A protein surface that mixes positive charges with exposed backbone and small nonpolar patches poses a chemical problem: a binder must cover the nonpolar parts without stranding the polar groups beside them. The site studied here, on the chloroplastic photosystem II extrinsic protein U of Phaeodactylum tricornutum, was such a surface, and the binder was an antibody Fv.

Target sequence: AIRDYENVGYLGGSEIVDVNNANVRVYLKMPGLYPTLAGKIASNGPYNAVGDLYNIPGLSGKEKELLKKYESRFTAQKPQADYVIDRFNNGLYR

Starting Fv: VH: QITLKESGPTLVKPTQTLTLTCTFSGFSIPTDGVHVSWIRQPPGKALEWLASIFWFDLKDYNPSLKSRLTVTKDTSKNQVVLTMTNMDPVDTATYYCARLESQSFDYWGQGTLVTVSS VL: DIQMTQSPSSLSTSVGDRVTITCRASQDIEDLLAWYQQKPGKAPKLLIYDADTLQSGVASRFSGSGSGTDFTFTISSLQPEDVATYFCQQHDGETATFGQGTKLEIK

Computed backbone of the complex, before any changes:
């Protein structure tokens, strides 16, 4: 389960972010992504590859530019239930 | 046609809780992937952002006011509700709801002046 | 906490003049800056977003430039209907902050 996950840094501790498992607030370190594009990324997964991000419906021209700007900083790992459940968690239950 | 409108009391006594409702039309939070925000402006002063909310449980609050603020939504009614506790005369301001598109506020309500006094 | 310092605080000039207003961020905000116009008793109106992109329906005499920490808003030829207060605004993804405003008047 969690111990099989390749690199927990992909969840916020490293430069690379896992678009299938990371919390939306991790994208705060990538200017322009949070909250709107980050929310679209988290809502439209899972993705088989980073290139599938461009298939998210309703992307603006700016959002496509942002994906291109940051695409080398994305990875798409196998979805893990324990992480997926927390993708939208703001740190307080609501 | 995109519109937003604030409603609620215009006079509140110190220590009371303010509840404001933003009713919007011409867009939908879950469908259009946008956010609704609350911003206030004391008379003659700068705008101050209060809170933002979008279609799932993601909410962001002004850190200096976070303990006093709650924002909620009813997407079926196209409404967002702001609750602000322990009102004080310094909270007298025009309160706006606005649509946050990416990083800027592209549509605003007309605003409602809330006066806090005895 | 990102502070936005706007200058001048007020400006009085003539119809047809070029108007320049500046905004400085306390840290690098890339191009994530917006400019608003607010007339007395009215809500702000978005003019420019992403530092230099004109909002739909906004007159072409308005423009913006800059990146990083230093930003400029320009009215190429002032019109009587441009009398207003102008604000810059940043959004760092989590919070938004606004400049103090520049009150623009006609001589």
């Amino acid at each position: 389960a969690i111990r099989d996950y390749e690199n927990v840094g992909y969840l916020g501790g490293s430069e690379i972010v896992d678009v299938n498992n990371a919390n939306v607030r991790v994208y705060l370190k990538m200017p322009g992504l949070y909250p709107t594009l980050a929310g679209k990324i988290a809502s439209n997964g899972p993705y088989n590859a980073v290139g599938d991000l461009y298939n998210i419906p309703g992307l603006s021209g700016k959002e496509k530019e942002l994906l291109k700007k940051y695409e080398s900083r994305f990875t798409a790992q196998k979805p893990q239930a324990d992480y997926v459940i927390d993708r939208f968690n703001n740190g307080l239950y609501r | 046609q995109i519109t937003l409108k604030e409603s609620g009391p215009t006079l509140v006594k110190p220590t009371q809780t303010l509840t404001l409702t933003c009713t919007f039309s011409g867009f939908s939070i879950p469908t259009d992937g946008v956010h609704v925000s609350w911003i206030r402006q004391p008379p003659g002063k700068a705008l101050e952002w209060l809170a933002s909310i979008f279609w799932f449980d993601l909410k962001d609050y002004n850190p200096s006011l976070k303990s006093r603020l709650t924002v909620t939504k009813d997407t079926s009614k196209n409404q967002v509700v702001l609750t602000m506790t322990n009102m004080d005369p310094v909270d007298t301001a025009t309160y706006y709801c606005a649509r946050l598109e990416s990083q800027s506020f592209d549509y605003w309500g007309q605003g409602t002046l809330v006066t806090v006094s005895s | 906490d990102i502070q936005m310092t706007q200058s001048p605080s007020s400006l009085s000039t003539s119809v047809g003049d070029r108007v320049t207003i500046t905004c400085r961020a306390s840290q690098d905000i890339e191009d994530l800056l917006a400019w608003y116009q607010q007339k007395p008793g009215k809500a702000p109106k978005l003019l420019i977003y992403d530092a230099d992109t004109l909002q739909s329906g906004v007159a072409s005499r308005f423009s913006g430039s800059g990146s990083g920490t230093d930003f400029t808003f320009t009215i190429s030829s002032l019109q009587p209907e441009d009398v207003a207060t102008y604000f810059c605004q940043q959004h760092d993804g989590e919070t938004a902050t606004f400049g103090q405003g520049t009150k623009l008047e006609i001589k």

All structures and shifts in binding came from computation, with no measurement behind them. Numbering is sequential along each chain; antibody residues carry a VH or VL label, and unlabelled residues belong to the target.

At the start, VH CDR-H2 lay against V24, Y34, P35, G39 and F88, while CDR-H3 reached the backbone of G32 and Y34. Acidic antibody side chains paired with R25, K62 and K69. Each mutant was built on the running best and compared with it.

VH Q103H gave a predicted gain in affinity. The CDR-H3 glutamine had hydrogen-bonded to the backbone of G32 and Y34; histidine kept the G32 bond and also rested against that glycine. Because glycine leaves the main chain accessible, a flat polar ring may have fitted it more closely. This mutant became the running best.

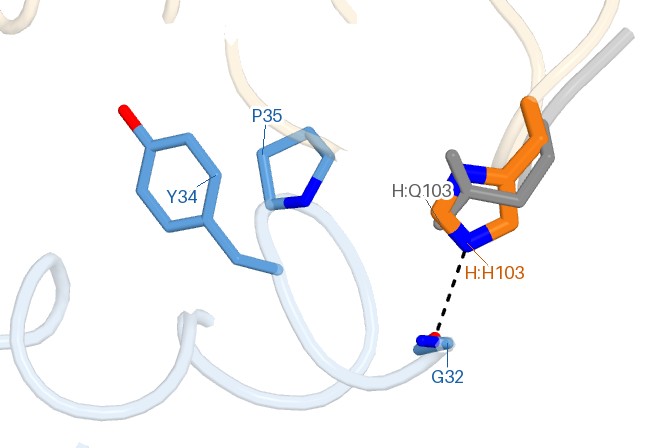
VH Q103H is shown near G32, Y34 and P35, with the old side chain gray, the new one orange and target residues blue. Dashes in these pictures mark polar contacts in a single prediction; the text goes by what most predictions agree on, which may be fewer bonds.

Combining VH F56Y with VH S102D left predicted affinity about the same. The CDR-H2 tyrosine retained F88, reached G39 and hydrogen-bonded to S43, whereas the CDR-H3 aspartate lost serine's backbone hydrogen bond to T36. These effects may have cancelled, and the pair was not kept.

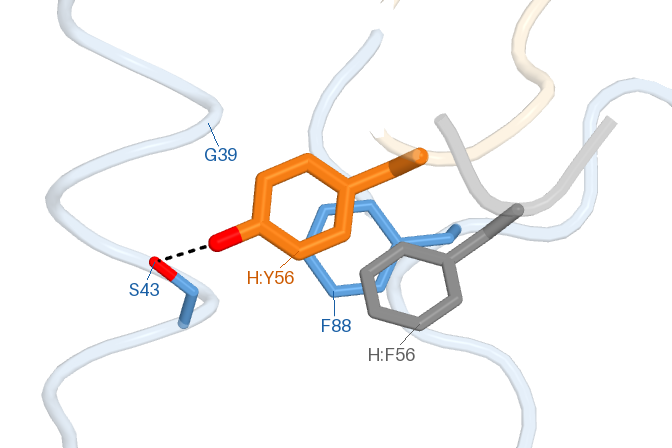
VH F56Y is shown with target G39, S43 and F88.

VH W55T with VL D50I was expected to reduce affinity. The antibody adopted a different pose, with threonine meeting V84 and R87 where tryptophan had covered G39. In CDR-L2, isoleucine gave up the salt bridge to K62. The rearrangement made it hard to blame either mutation.

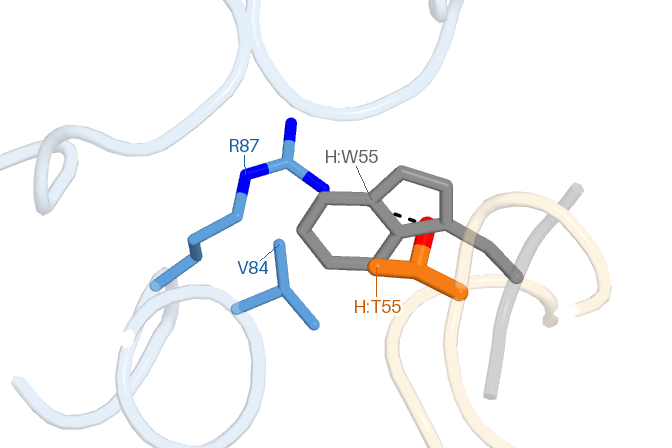
VH W55T is shown with target V84 and R87, the old binder overlaid on the new pose.

On its own, VH W55L brought a large predicted loss. Leucine touched F88 instead of G39, and VH L58 slipped off N90. A helical glycine leaves a shallow patch, which a branched side chain probably covered less well than an aromatic ring.

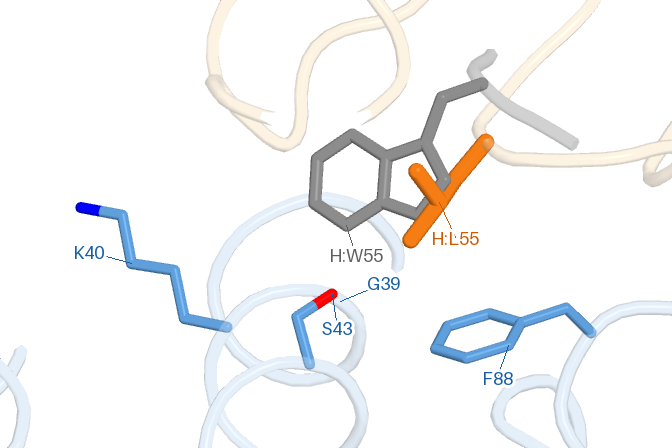
VH W55L appears beside target G39, K40, S43 and F88.

The mutant carrying VH H35V and VL G93L was expected to reduce affinity sharply. In CDR-H1, histidine had leaned on P35, but valine found no lasting partner. The CDR-L3 leucine only grazed L28 and Y34, much as glycine had, so its bulk apparently offered no compensation.

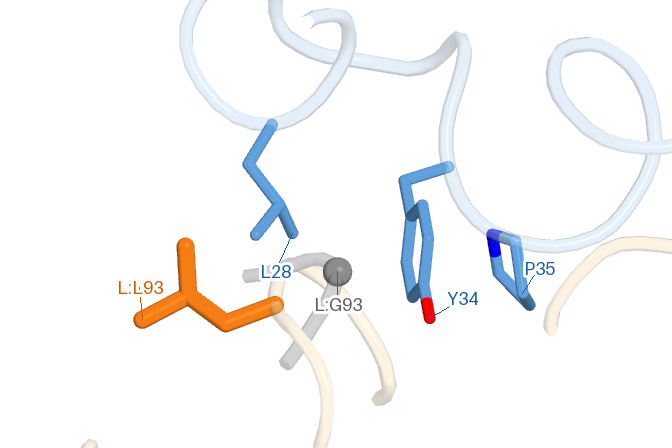
VL G93L appears with target L28, Y34 and P35.

A predicted loss followed from VL E30M with VL G93I. Methionine preserved the CDR-L1 contact with P31 but could not form glutamate's salt bridge to K69. Isoleucine reached L28, yet the pose shifted and VL D50 parted from K62. The new contacts seemingly did not repay the broken charge pairs.

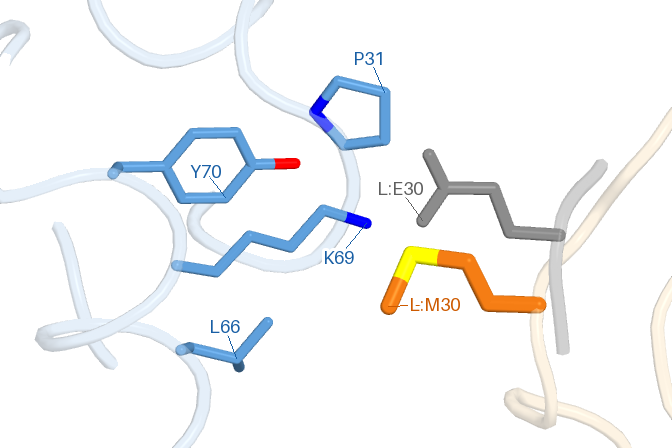
VL E30M is drawn with target P31, L66, K69 and Y70.

Together, VH W55F and VH L58I were expected to enhance affinity. Phenylalanine still covered G39 and added K40, while isoleucine traded V24 and Y34 for F88. Nearby, VH F54 settled onto Y34 and P35, and VH H35 hydrogen-bonded to T36. The benefit may have come from reseating CDR-H2 as a whole. Both mutations entered the running best.

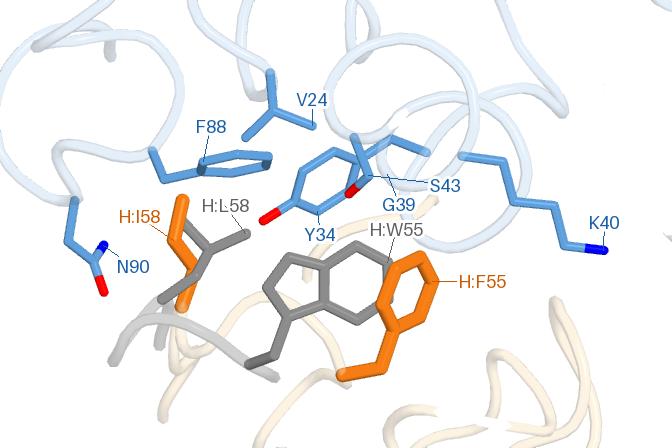
VH L58I and VH W55F are shown among target V24, Y34, G39, K40, S43, F88 and N90.

For VH H35M with VH F56V, the predicted loss was large. Methionine stayed on P35 but lacked histidine's hydrogen bond to T36. The phenylalanine had spanned V24, Y34, P35, G39 and F88, of which valine reached only F88. Either the missing bond or the shrunken nonpolar cover could have been responsible.

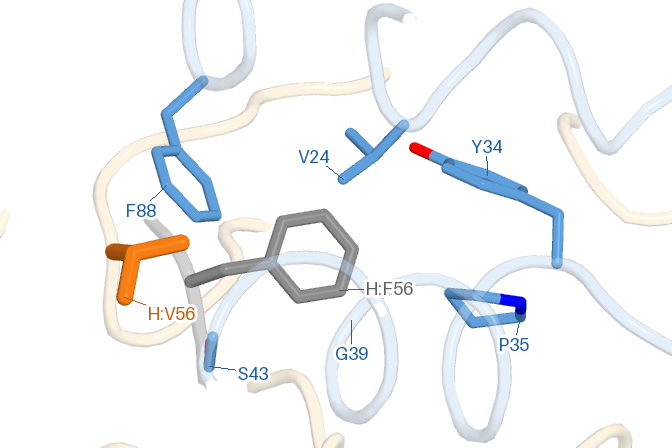
VH F56V is drawn with target V24, Y34, P35, G39, S43 and F88.

VH F55T alone was expected to reduce affinity greatly. The ring had lain across G39 and K40, whereas threonine made no stable contact. The pose shifted, and VH H35 lost both P35 and T36. As with leucine earlier, the result suggested that this position needed an aromatic face against the helix.

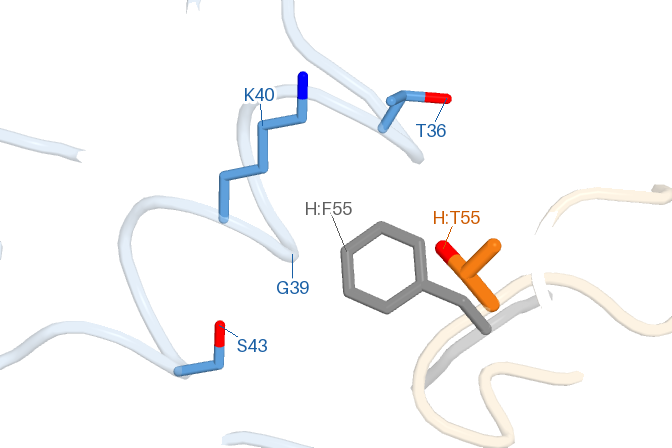
VH F55T appears beside target T36, G39, K40 and S43.

Pairing VH G33I with VH S102D produced a predicted loss. Isoleucine met T36 and K40 where the CDR-H1 glycine had hardly reached the target, and aspartate hydrogen-bonded to T36. However, VH H35 lost its own bond to T36, and VH F54 left Y34 and P35. Crowding around T36 may have displaced more useful contacts.

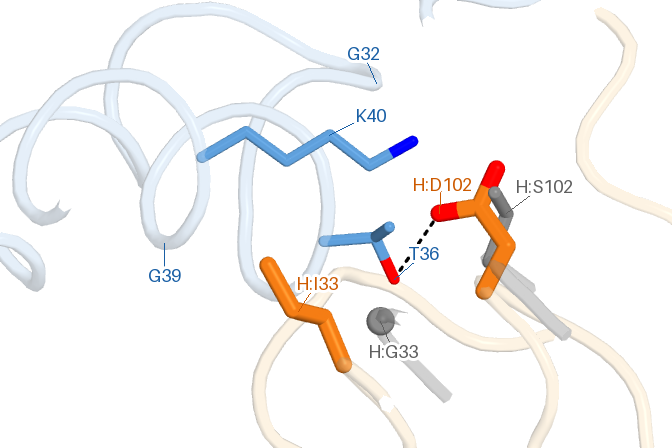
VH S102D and VH G33I are shown with target G32, T36, G39 and K40.

VH K59Q plus VH S102H was roughly neutral for predicted affinity. Glutamine replaced a backbone hydrogen bond to N90 with bonds to N90 and R25, and histidine lay against T36 and E63. Meanwhile, VL E94 lost its salt bridge to R25, perhaps offsetting these additions. The running best stood.

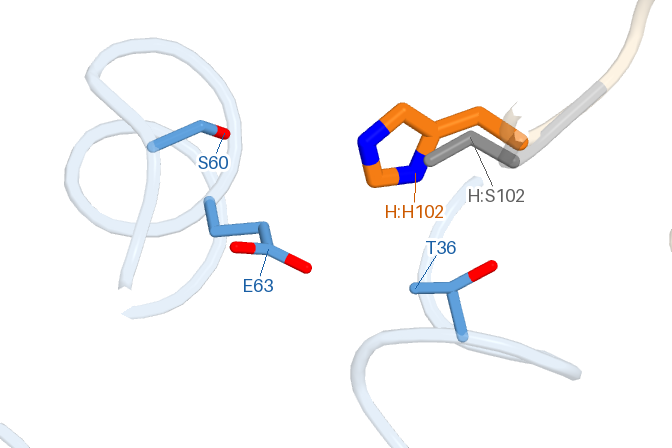
VH S102H appears with target T36, S60 and E63.

VH S102D together with VL D92R yielded a predicted gain. In CDR-L3, arginine lay against P31, whereas the original aspartate had only brushed L28. VH D102 gave up serine's backbone bond to T36 and sat loosely, while VH F55 gained T36 and VH I58 gained V24. Arginine's long stem against proline was a plausible contributor, but neither mutation was tested alone. Both were carried forward.

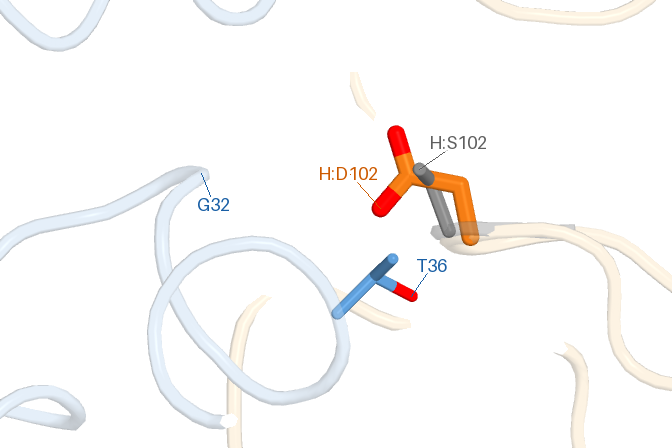
VH S102D is drawn beside target G32 and T36.

Predicted affinity hardly moved with VL E94D. The shorter CDR-L3 acid kept both the salt bridge to R25 and the contact with L28, suggesting that exact reach mattered little here. Glutamate remained in the running best.

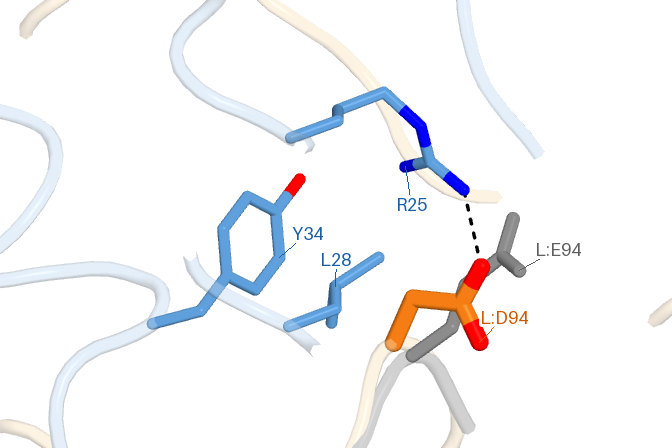
VL E94D is shown with target R25, L28 and Y34.

VL D31R with VL R92V also made no clear difference to predicted binding. The charge reversal in CDR-L1 removed a salt bridge to K62, but VH D102 picked up that lysine, possibly compensating. Valine touched P31 as arginine had, consistent with a contact that needed no charge. Neither mutation was retained.

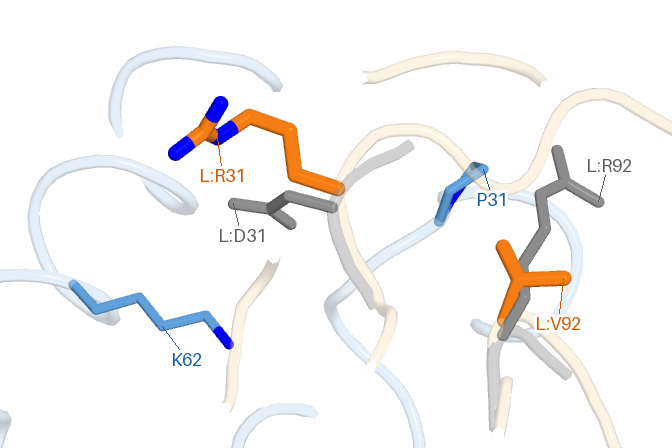
VL R92V and VL D31R appear with target P31 and K62.

The combination of VL E30L and VL G93V was expected to reduce affinity. Leucine held P31 but forfeited the K69 salt bridge. Valine scarcely reached L28, and neighbouring VL E94 lost its contact there. As in the earlier mutant at these two positions, lost charge and lost glycine flexibility could not be separated as causes.

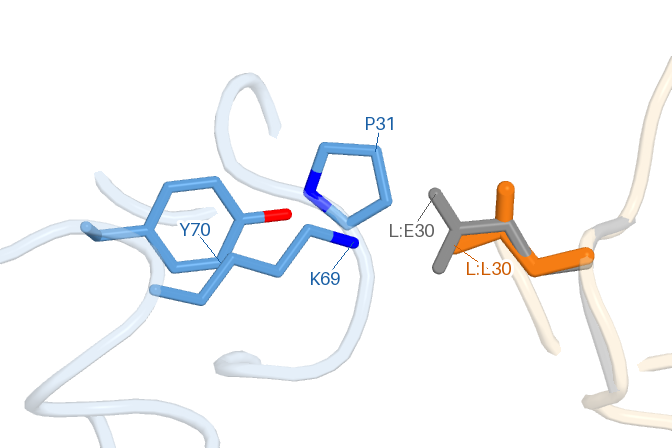
VL E30L is drawn with target P31, K69 and Y70.

A large predicted loss accompanied VH H35A with VH H103N. Alanine could not supply the hydrogen bond to T36. Asparagine kept the bond to the Y34 backbone and added one to K62, but abandoned G32. VH F54 also left Y34 and P35, so the hold on this whole stretch appeared to loosen.

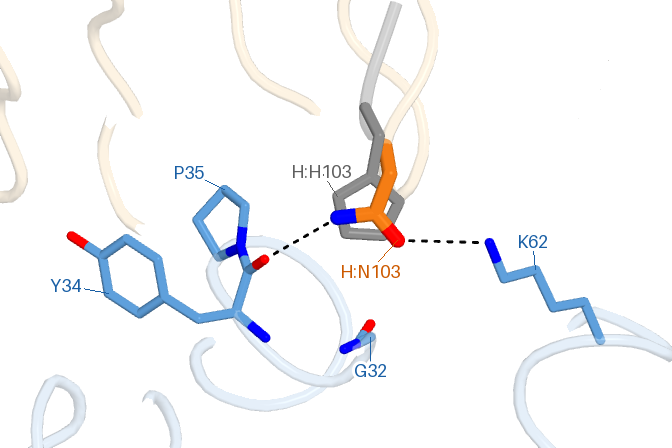
VH H103N is shown beside target G32, Y34, P35 and K62.

VH F55T combined with VL E30L was expected to reduce affinity substantially. Threonine surrendered the ring's contacts with T36, G39 and K40, and leucine again kept P31 without the K69 salt bridge. Given its earlier result alone, the threonine could have accounted for much of the loss.

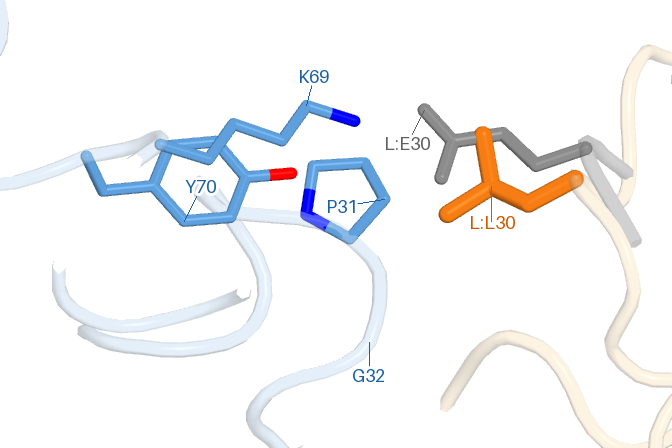
VL E30L appears with target P31, G32, K69 and Y70.

The best design overall carried VH W55F, VH L58I, VH S102D, VH Q103H and VL D92R. It showed a large predicted gain over the start, and its interface was modelled with confidence.

Final Fv: VH: QITLKESGPTLVKPTQTLTLTCTFSGFSIPTDGVHVSWIRQPPGKALEWLASIFFFDIKDYNPSLKSRLTVTKDTSKNQVVLTMTNMDPVDTATYYCARLEDHSFDYWGQGTLVTVSS VL: DIQMTQSPSSLSTSVGDRVTITCRASQDIEDLLAWYQQKPGKAPKLLIYDADTLQSGVASRFSGSGSGTDFTFTISSLQPEDVATYFCQQHRGETATFGQGTKLEIK

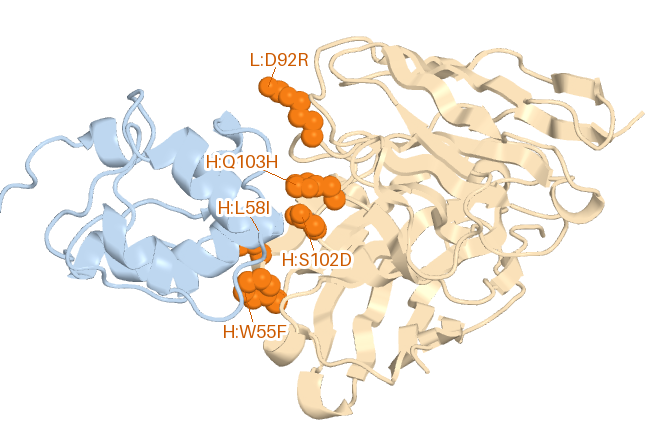
The whole final complex is shown with the target pale blue, the binder pale orange and side chains that differ from the start as orange spheres.

For this target, the predictions favored an aromatic CDR-H2: VH F54 on Y34 and P35, VH F55 across T36, G39 and K40, and VH F56 reaching V24 and F88, with VH I58 alongside. Single mutations gave the clearest support to a ring at VH 55 and to histidine at VH 103, against the backbone of G32 and Y34. Histidine also appeared preferable at VH 35, facing T36, although every replacement there came with a second mutation.

Around that core, the predictions favored acids facing the target's basic residues: VH D60 and either acid at VL 94 for R25, VL E30 for K69, and VL D50 with a second acid for K62. Arginine or valine at VL 92 could cover P31. They argued against nonaromatic residues at VH 55 and, less certainly because the mutations were paired, against a small residue at VH 56, uncharged replacements at VL 30 or VL 50, and bulk in place of VH G33 or VL G93.